Binding a helical patch on a Desulfovibrio ferrophilus HTH protein

A lone tryptophan sits in a helix at the edge of this site, which belongs to a putative transcription regulator with a helix-turn-helix (HTH) domain from Desulfovibrio ferrophilus. The binder was a 70-residue protein with four helices. All structures, and all judgments of whether a substitution raised, lowered or preserved binding, were computed rather than measured.

Target sequence: MEKIIVNLCESLHLQKPNRQARLKAWMVTYGLESRELARAAGVSPQMMSMIISGRRAPRERIERLVQAGVPRELLPDPREGKRSSSSSIA

Starting binder: PPYEVLRGLSREEVRMILLQMITIILYQLDDGGEDAERAFEMLREIARKNGIDDEEFDRLVEKVRRRKRQ

The two are predicted to dock like this:
Amino acid sequence: MEKIIVNLCESLHLQKPNRQARLKAWMVTYGLESRELARAAGVSPQMMSMIISGRRAPRERIERLVQAGVPRELLPDPREGKRSSSSSIA
Amino acid sequence: PPYEVLRGLSREEVRMILLQMITIILYQLDDGGEDAERAFEMLREIARKNGIDDEEFDRLVEKVRRRKRQ
Repeated sequence: MEKIIVNLCESLHLQKPNRQARLKAWMVTYGLESRELARAAGVSPQMMSMIISGRRAPRERIERLVQAGVPRELLPDPREGKRSSSSSIA
Repeated sequence: PPYEVLRGLSREEVRMILLQMITIILYQLDDGGEDAERAFEMLREIARKNGIDDEEFDRLVEKVRRRKRQ
């Protein structure tokens, strides 16, 4: 699915989608809105908006989203750093 | 050819890919701009080649616009 999207973006002369665009596209696939993600993470709609944009990356809330089925690579990295802060995944 | 990327997919899978592409176009380009219009026309042709007519494509676009407007 993601490989097909990248190929189509190239065919349409579009730039590769950034993380936020990919997350939004993933949500469309499953008919999910921001409020449903907020409910799954136990956060306010305002906090969910900040998580989606990457302005906030609260570790516990992001882990709840991953456990609910959101792909980890589509969520902001709670370990902000130069050393590829998600290296614990390998 | 671009439309062959979707070969072998079910109609529902094609619809889901189209919804994702429409979302990407609307998030990355100005709605109504030349680049967005061109991207939509190219995507519409791909949809036609894979069994999605213009009326259905328009419904998919409106669905994404309504979600974005919220």

The site comprised the target's first helix, a loop around L14 and P17, and a following helix bearing A25, W26, V28 and T29. The binder's helix 2 lay across it and supplied most of the contacts. Each variant was made from the working design, the best so far, which was initially the starting binder.

1. I24P left the binder's predicted hold on the target looser than the working design's. In helix 2, isoleucine had rested against the target's C9 and P17, whereas proline kept only P17. The binder's I25 gained contact with target L14, but its Q20 lost a hydrogen bond to target T29. Proline lacks the amide hydrogen that a helix uses, so it may have distorted the main binding helix.

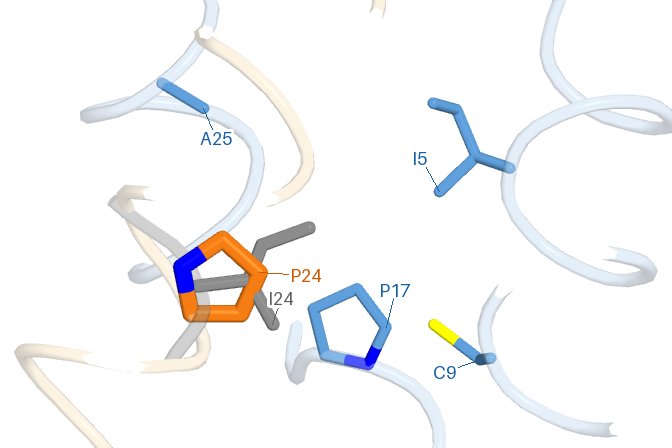
I24P near the target's I5, C9, P17 and A25, with the old side chain gray, the new one orange and target residues blue. These views use one predicted model apiece and draw its polar contacts as dashes; a bond that most other predictions lack is treated as absent in the text.

2. The I17F variant's predicted affinity was far lower than the working design's. Isoleucine in helix 2 had met the target's M1 and I4, at the start of its chain. The variant could not be docked with confidence, so its contacts were unknown. A rigid ring may have been too bulky for this spot.

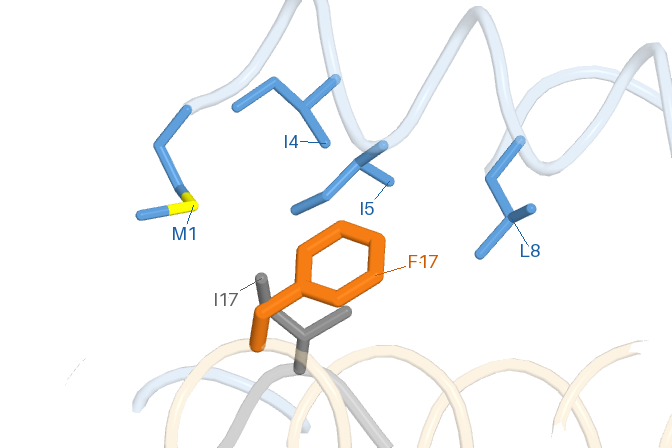
I17F with the target's M1, I4, I5 and L8.

3. After V5A, the modelled interface was about as stable as before. Valine in helix 1 had leaned on the target's I4, which alanine only grazed. That small hydrophobic contact apparently contributed little, and the working design kept its valine.

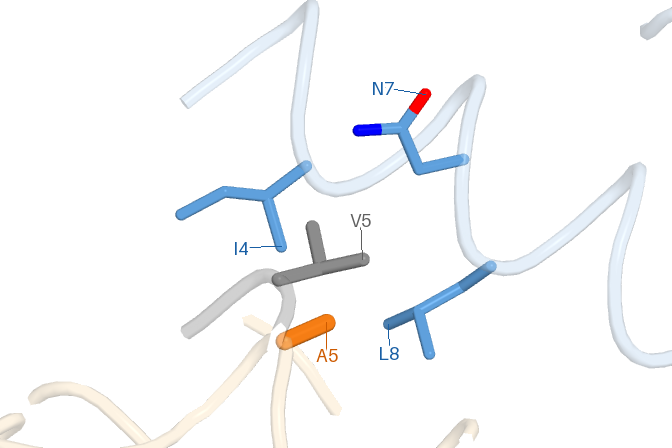
V5A beside the target's I4, N7 and L8.

4. With M16K and T23S together, predicted binding improved. Both lay in helix 2. Lysine lay against the target's T29 as methionine had, its hydrocarbon stem able to provide packing despite the charged tip. Serine kept threonine's contact with target A25 but gave up K24, and the binder's Q28 settled against target Q15. A smaller residue at 23 may have let the helices sit more comfortably, but neither substitution was tested alone. Both entered the working design.

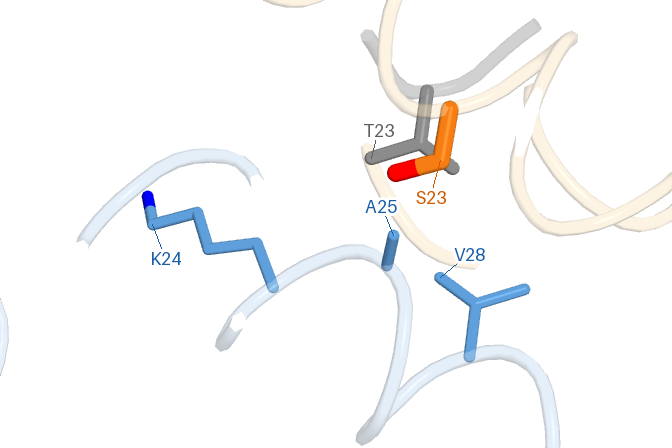
T23S facing the target's K24, A25 and V28.

5. I25V left the predicted hold on the target far looser. Isoleucine in helix 2 had only brushed the target's L12 and L14, and valine brushed L14 alone. The binder's Y27 and Q28 lost their packing against target A21 and Q15, respectively, while its I17 gained target I5. These modest changes did not explain so large a drop. The missing methyl group might have supported the binder's own fold or the seating of helix 2.

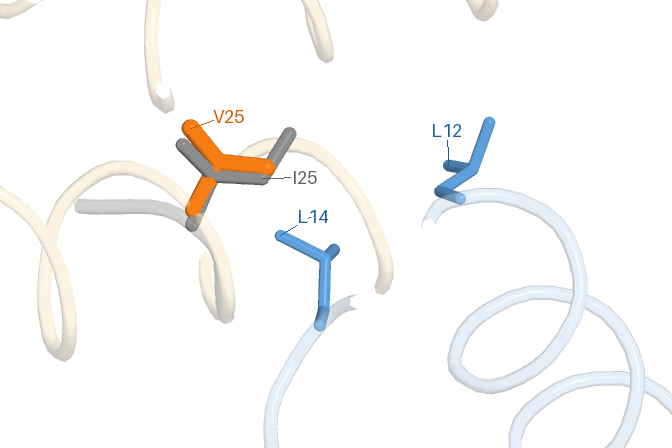
I25V near the target's L12 and L14.

6. For I24M, computed affinity was lower than the working design's. Methionine reached the target's I5, P17, R22 and A25, where isoleucine had touched C9 and P17. The binder's L29 gained target L14, and its R67 came off target V28. Wider reach did not help, perhaps because a long, flexible chain is costlier to hold in place and fitted less snugly than compact isoleucine.

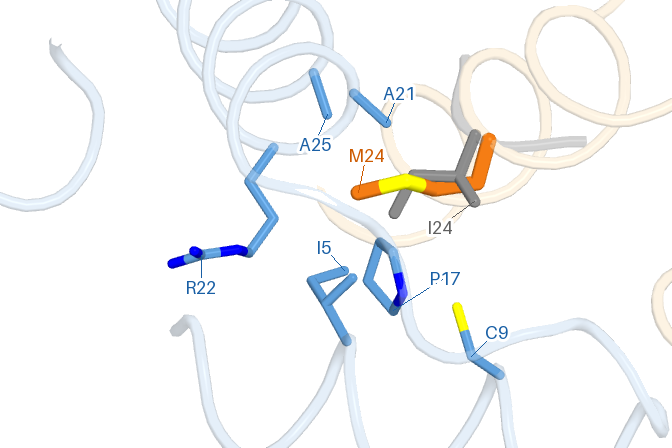
I24M among the target's I5, C9, P17, A21, R22 and A25.

7. The modelled interface after Q20F was more stable. Midway along helix 2, glutamine had lain against the target's I5, A25 and T29. Phenylalanine kept I5 and A25, added R22 and W26, and hydrogen-bonded to T29 through its backbone. Nearby, the binder's K16 gained target Y30 and its I24 traded target C9 for A21, while its Y27 and Q28 each lost a contact. A flat, nonpolar ring probably filled this hollow beside the tryptophan better than a polar amide. F20 was carried forward.

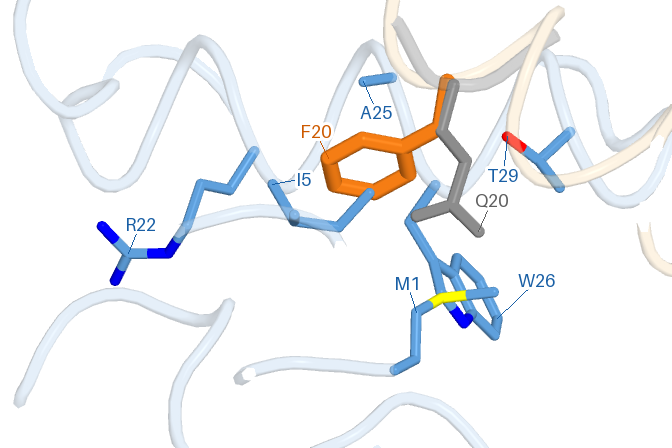
Q20F surrounded by the target's M1, I5, R22, A25, W26 and T29.

8. After K68L, predicted binding improved. Lysine near the end of helix 4 had made no lasting contact, whereas leucine settled on the target's V28. The binder's R67 moved its hydrogen bond from the backbone of target L32 to that of V28, and the binder's Y27 and Q28 regained target A21 and Q15. Covering an exposed valine with a nonpolar side chain plausibly helped, though the accompanying shifts may have mattered too. L68 joined the working design.

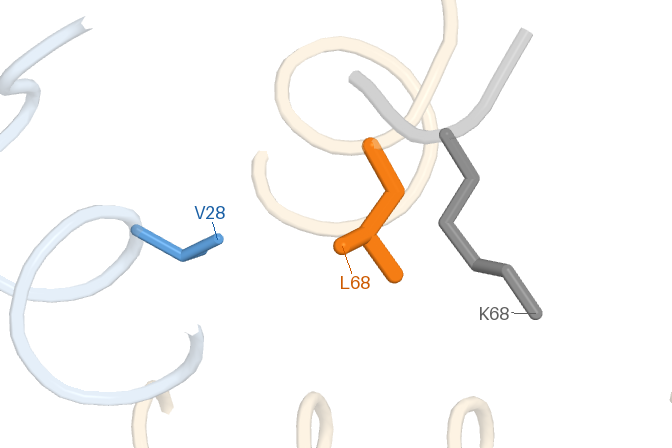
K68L next to the target's V28.

9. L9M with L29F left the predicted hold on the target looser. Both lay in binder loops. Methionine pressed on the target's I4, which leucine had scarcely reached, and phenylalanine rested on target L14 as its predecessor had. The binder's I17 also gained target M1. The contacts did not account for the decline, and it could not be assigned to either substitution.

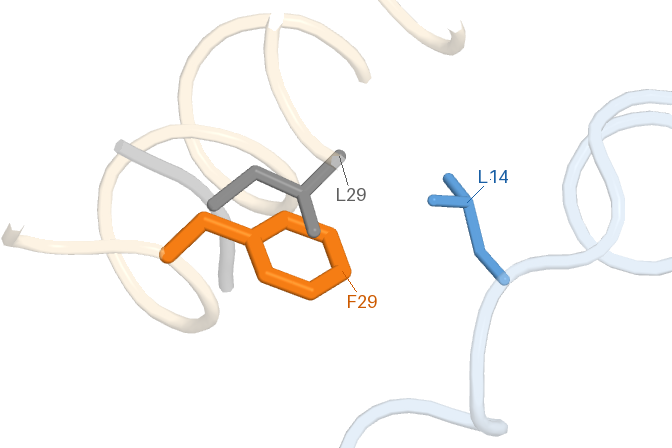
L29F beside the target's L14.

10. The S23W variant had lower predicted affinity than the working design. Serine had touched only the target's A25, while tryptophan spread over K24, A25 and V28. The binder's F20 lost its backbone hydrogen bond to target T29, its V64 left target V28, and its R67 switched back to the backbone of target L32. The large ring seems to have wedged between closely set helices, gaining contacts at its neighbours' expense.

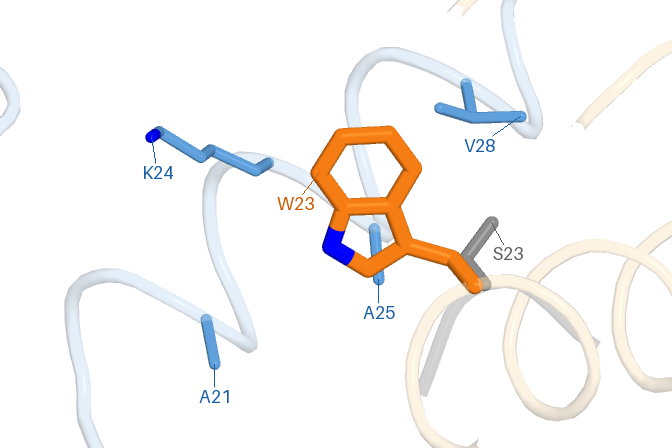
S23W opposite the target's A21, K24, A25 and V28.

11. After R67A, the computed interface was about as stable as before. Arginine in helix 4 had touched the target's V28 and G31 and hydrogen-bonded to the V28 backbone. Alanine retained only packing on V28, and the binder's L68 lost its contact there. The bond may have been worth little because water competes well at an interface edge. The result also cautioned against treating L68's contact as essential. R67 stayed.

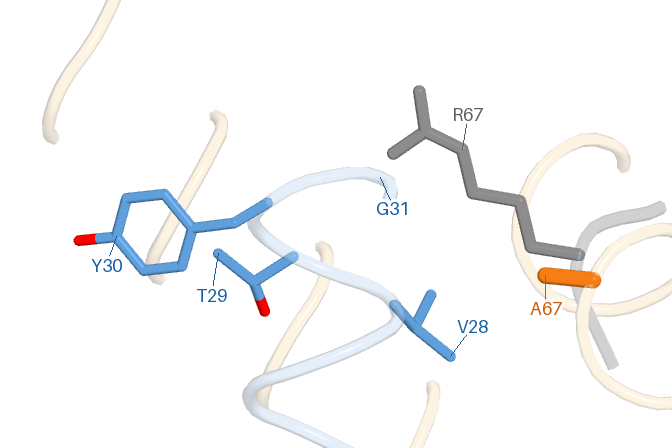
R67A near the target's V28, T29, Y30 and G31.

12. When V5A was made in the current working design, predicted binding remained comparable. Valine by then touched both I4 and N7 of the target, and alanine again only skimmed I4. The same result in two backgrounds suggested that this part of helix 1 bore little load. It was not adopted.

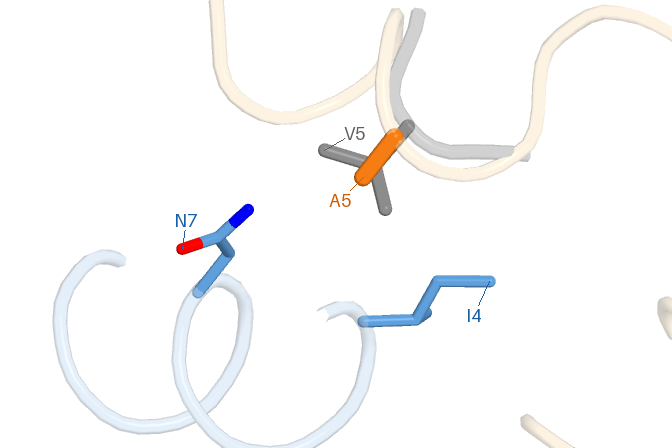
V5A alongside the target's I4 and N7.

13. D35N with K63I left the predicted hold about as it was. These positions, in helices 3 and 4, made no persistent target contact before or after, although the binder's Q28 shifted its packing from target Q15 to P17. Removing the two opposite charges away from the contact surface apparently mattered little, and neither substitution was kept.

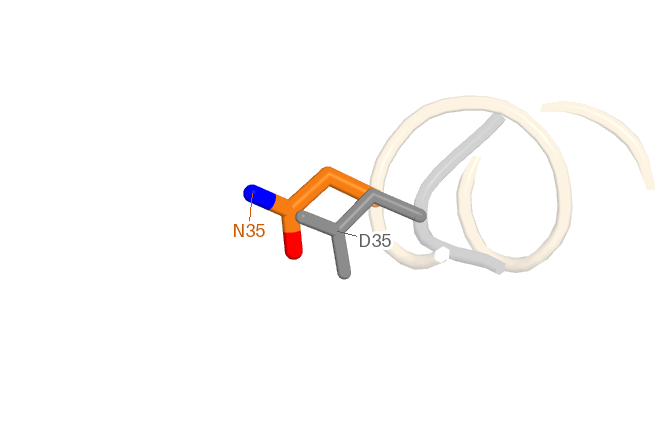
D35N, with no target residue close enough to be drawn.

14. With F20I, computed affinity fell far below the working design's. Isoleucine held only the target's I5, giving up R22, A25, W26 and the backbone hydrogen bond to T29. The binder's I24 slipped from target A21 and A25 back to C9, and its I17 gained target M1. Hydrophobicity alone was evidently insufficient: a short, branched side chain probably could not span the hollow as the ring had.

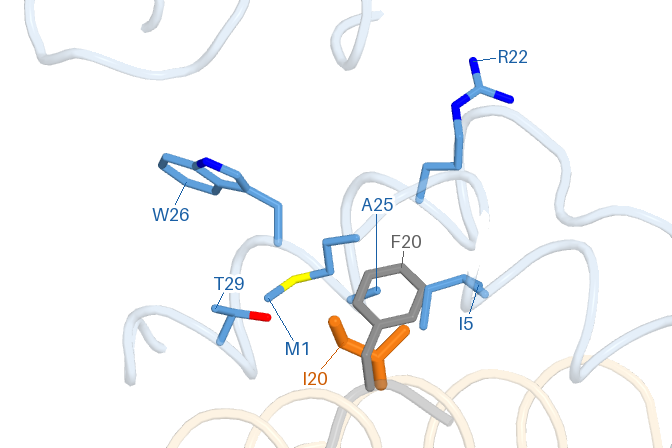
F20I amid the target's M1, I5, R22, A25, W26 and T29.

15. The modelled interface after I17V was roughly as stable as before. Valine kept isoleucine's contact with the target's I4 and added M1, while the binder's L9 also closed on I4. Taken with I17F, this suggested that the position tolerated a slightly smaller aliphatic residue much better than an aromatic one. I17 was retained.

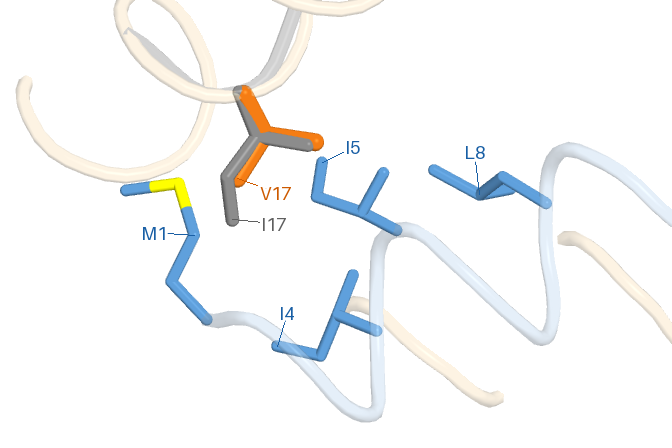
I17V with the target's M1, I4, I5 and L8.

16. Following M21Y and S23I together, predicted binding deteriorated sharply. Methionine in helix 2 had nestled among the target's I5, L8 and C9, and serine had faced target A25. No reliable binding arrangement emerged for the variant. Tyrosine may have overfilled a nonpolar niche, or isoleucine crowded the narrow gap at 23, but their effects could not be separated.

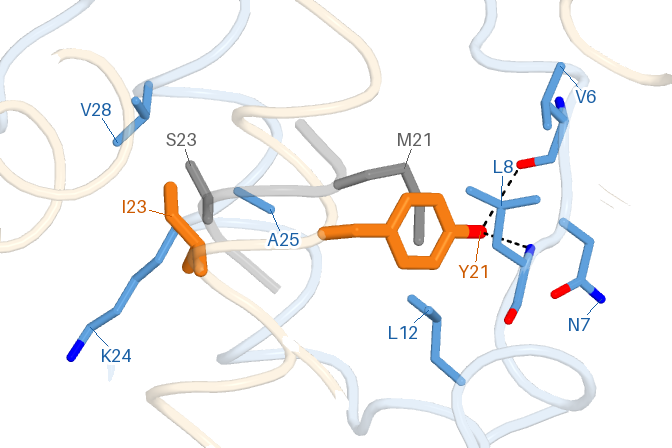
M21Y and S23I with the target's V6, N7, L8, L12, K24, A25 and V28.

17. F20Y with I25L left the predicted hold essentially unchanged. Tyrosine kept the ring's contacts with the target's I5, A25 and W26, though not R22 or the backbone bond to T29. Leucine met target L14 as isoleucine had. The binder's Y27 gained target Q20, and its Q28 exchanged target Q15 for P17. Keeping a ring at 20 and the same bulk at 25 probably preserved the fit, although offsetting effects were possible. Neither was carried forward.

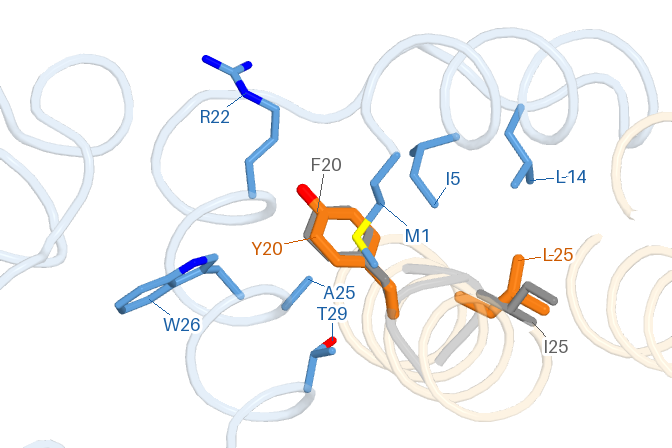
F20Y and I25L near the target's M1, I5, L14, R22, A25, W26 and T29.

The best design overall was variant 8, carrying M16K, Q20F, T23S and K68L. It was predicted to bind far better than the starting binder, with a confidently modelled interface.

Final binder: PPYEVLRGLSREEVRKILLFMISIILYQLDDGGEDAERAFEMLREIARKNGIDDEEFDRLVEKVRRRLRQ

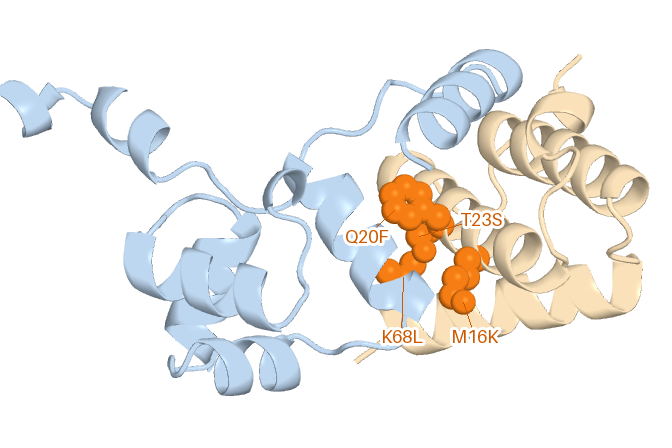
The final complex, with the target pale blue, the binder pale orange and side chains that differ from the start shown as orange spheres.

For this target, the predictions favored an interface carried by helix 2, with an aromatic ring at binder position 20 reaching from the target's I5 to A25 and W26. Around it, they favored isoleucine or valine at 17 against target I4, isoleucine at 24 against target P17, and isoleucine or possibly leucine at 25 by target L14. The best design also kept methionine at 21 among target I5, L8 and C9, and had a small serine at 23 opposite target A25. That serine and the lysine at 16 were supported only as a pair. In helix 4, leucine was preferred to lysine at 68, near target V28, while the side chains of the binder's V5 and R67 appeared dispensable.

The predictions argued against phenylalanine at 17, isoleucine at 20, tryptophan at 23, proline or methionine at 24, and valine at 25, as well as the pairs M21Y with S23I and L9M with L29F. Extra contacts alone did not signal better predicted binding: the favored side chains seemed to fill the available space without displacing their neighbours.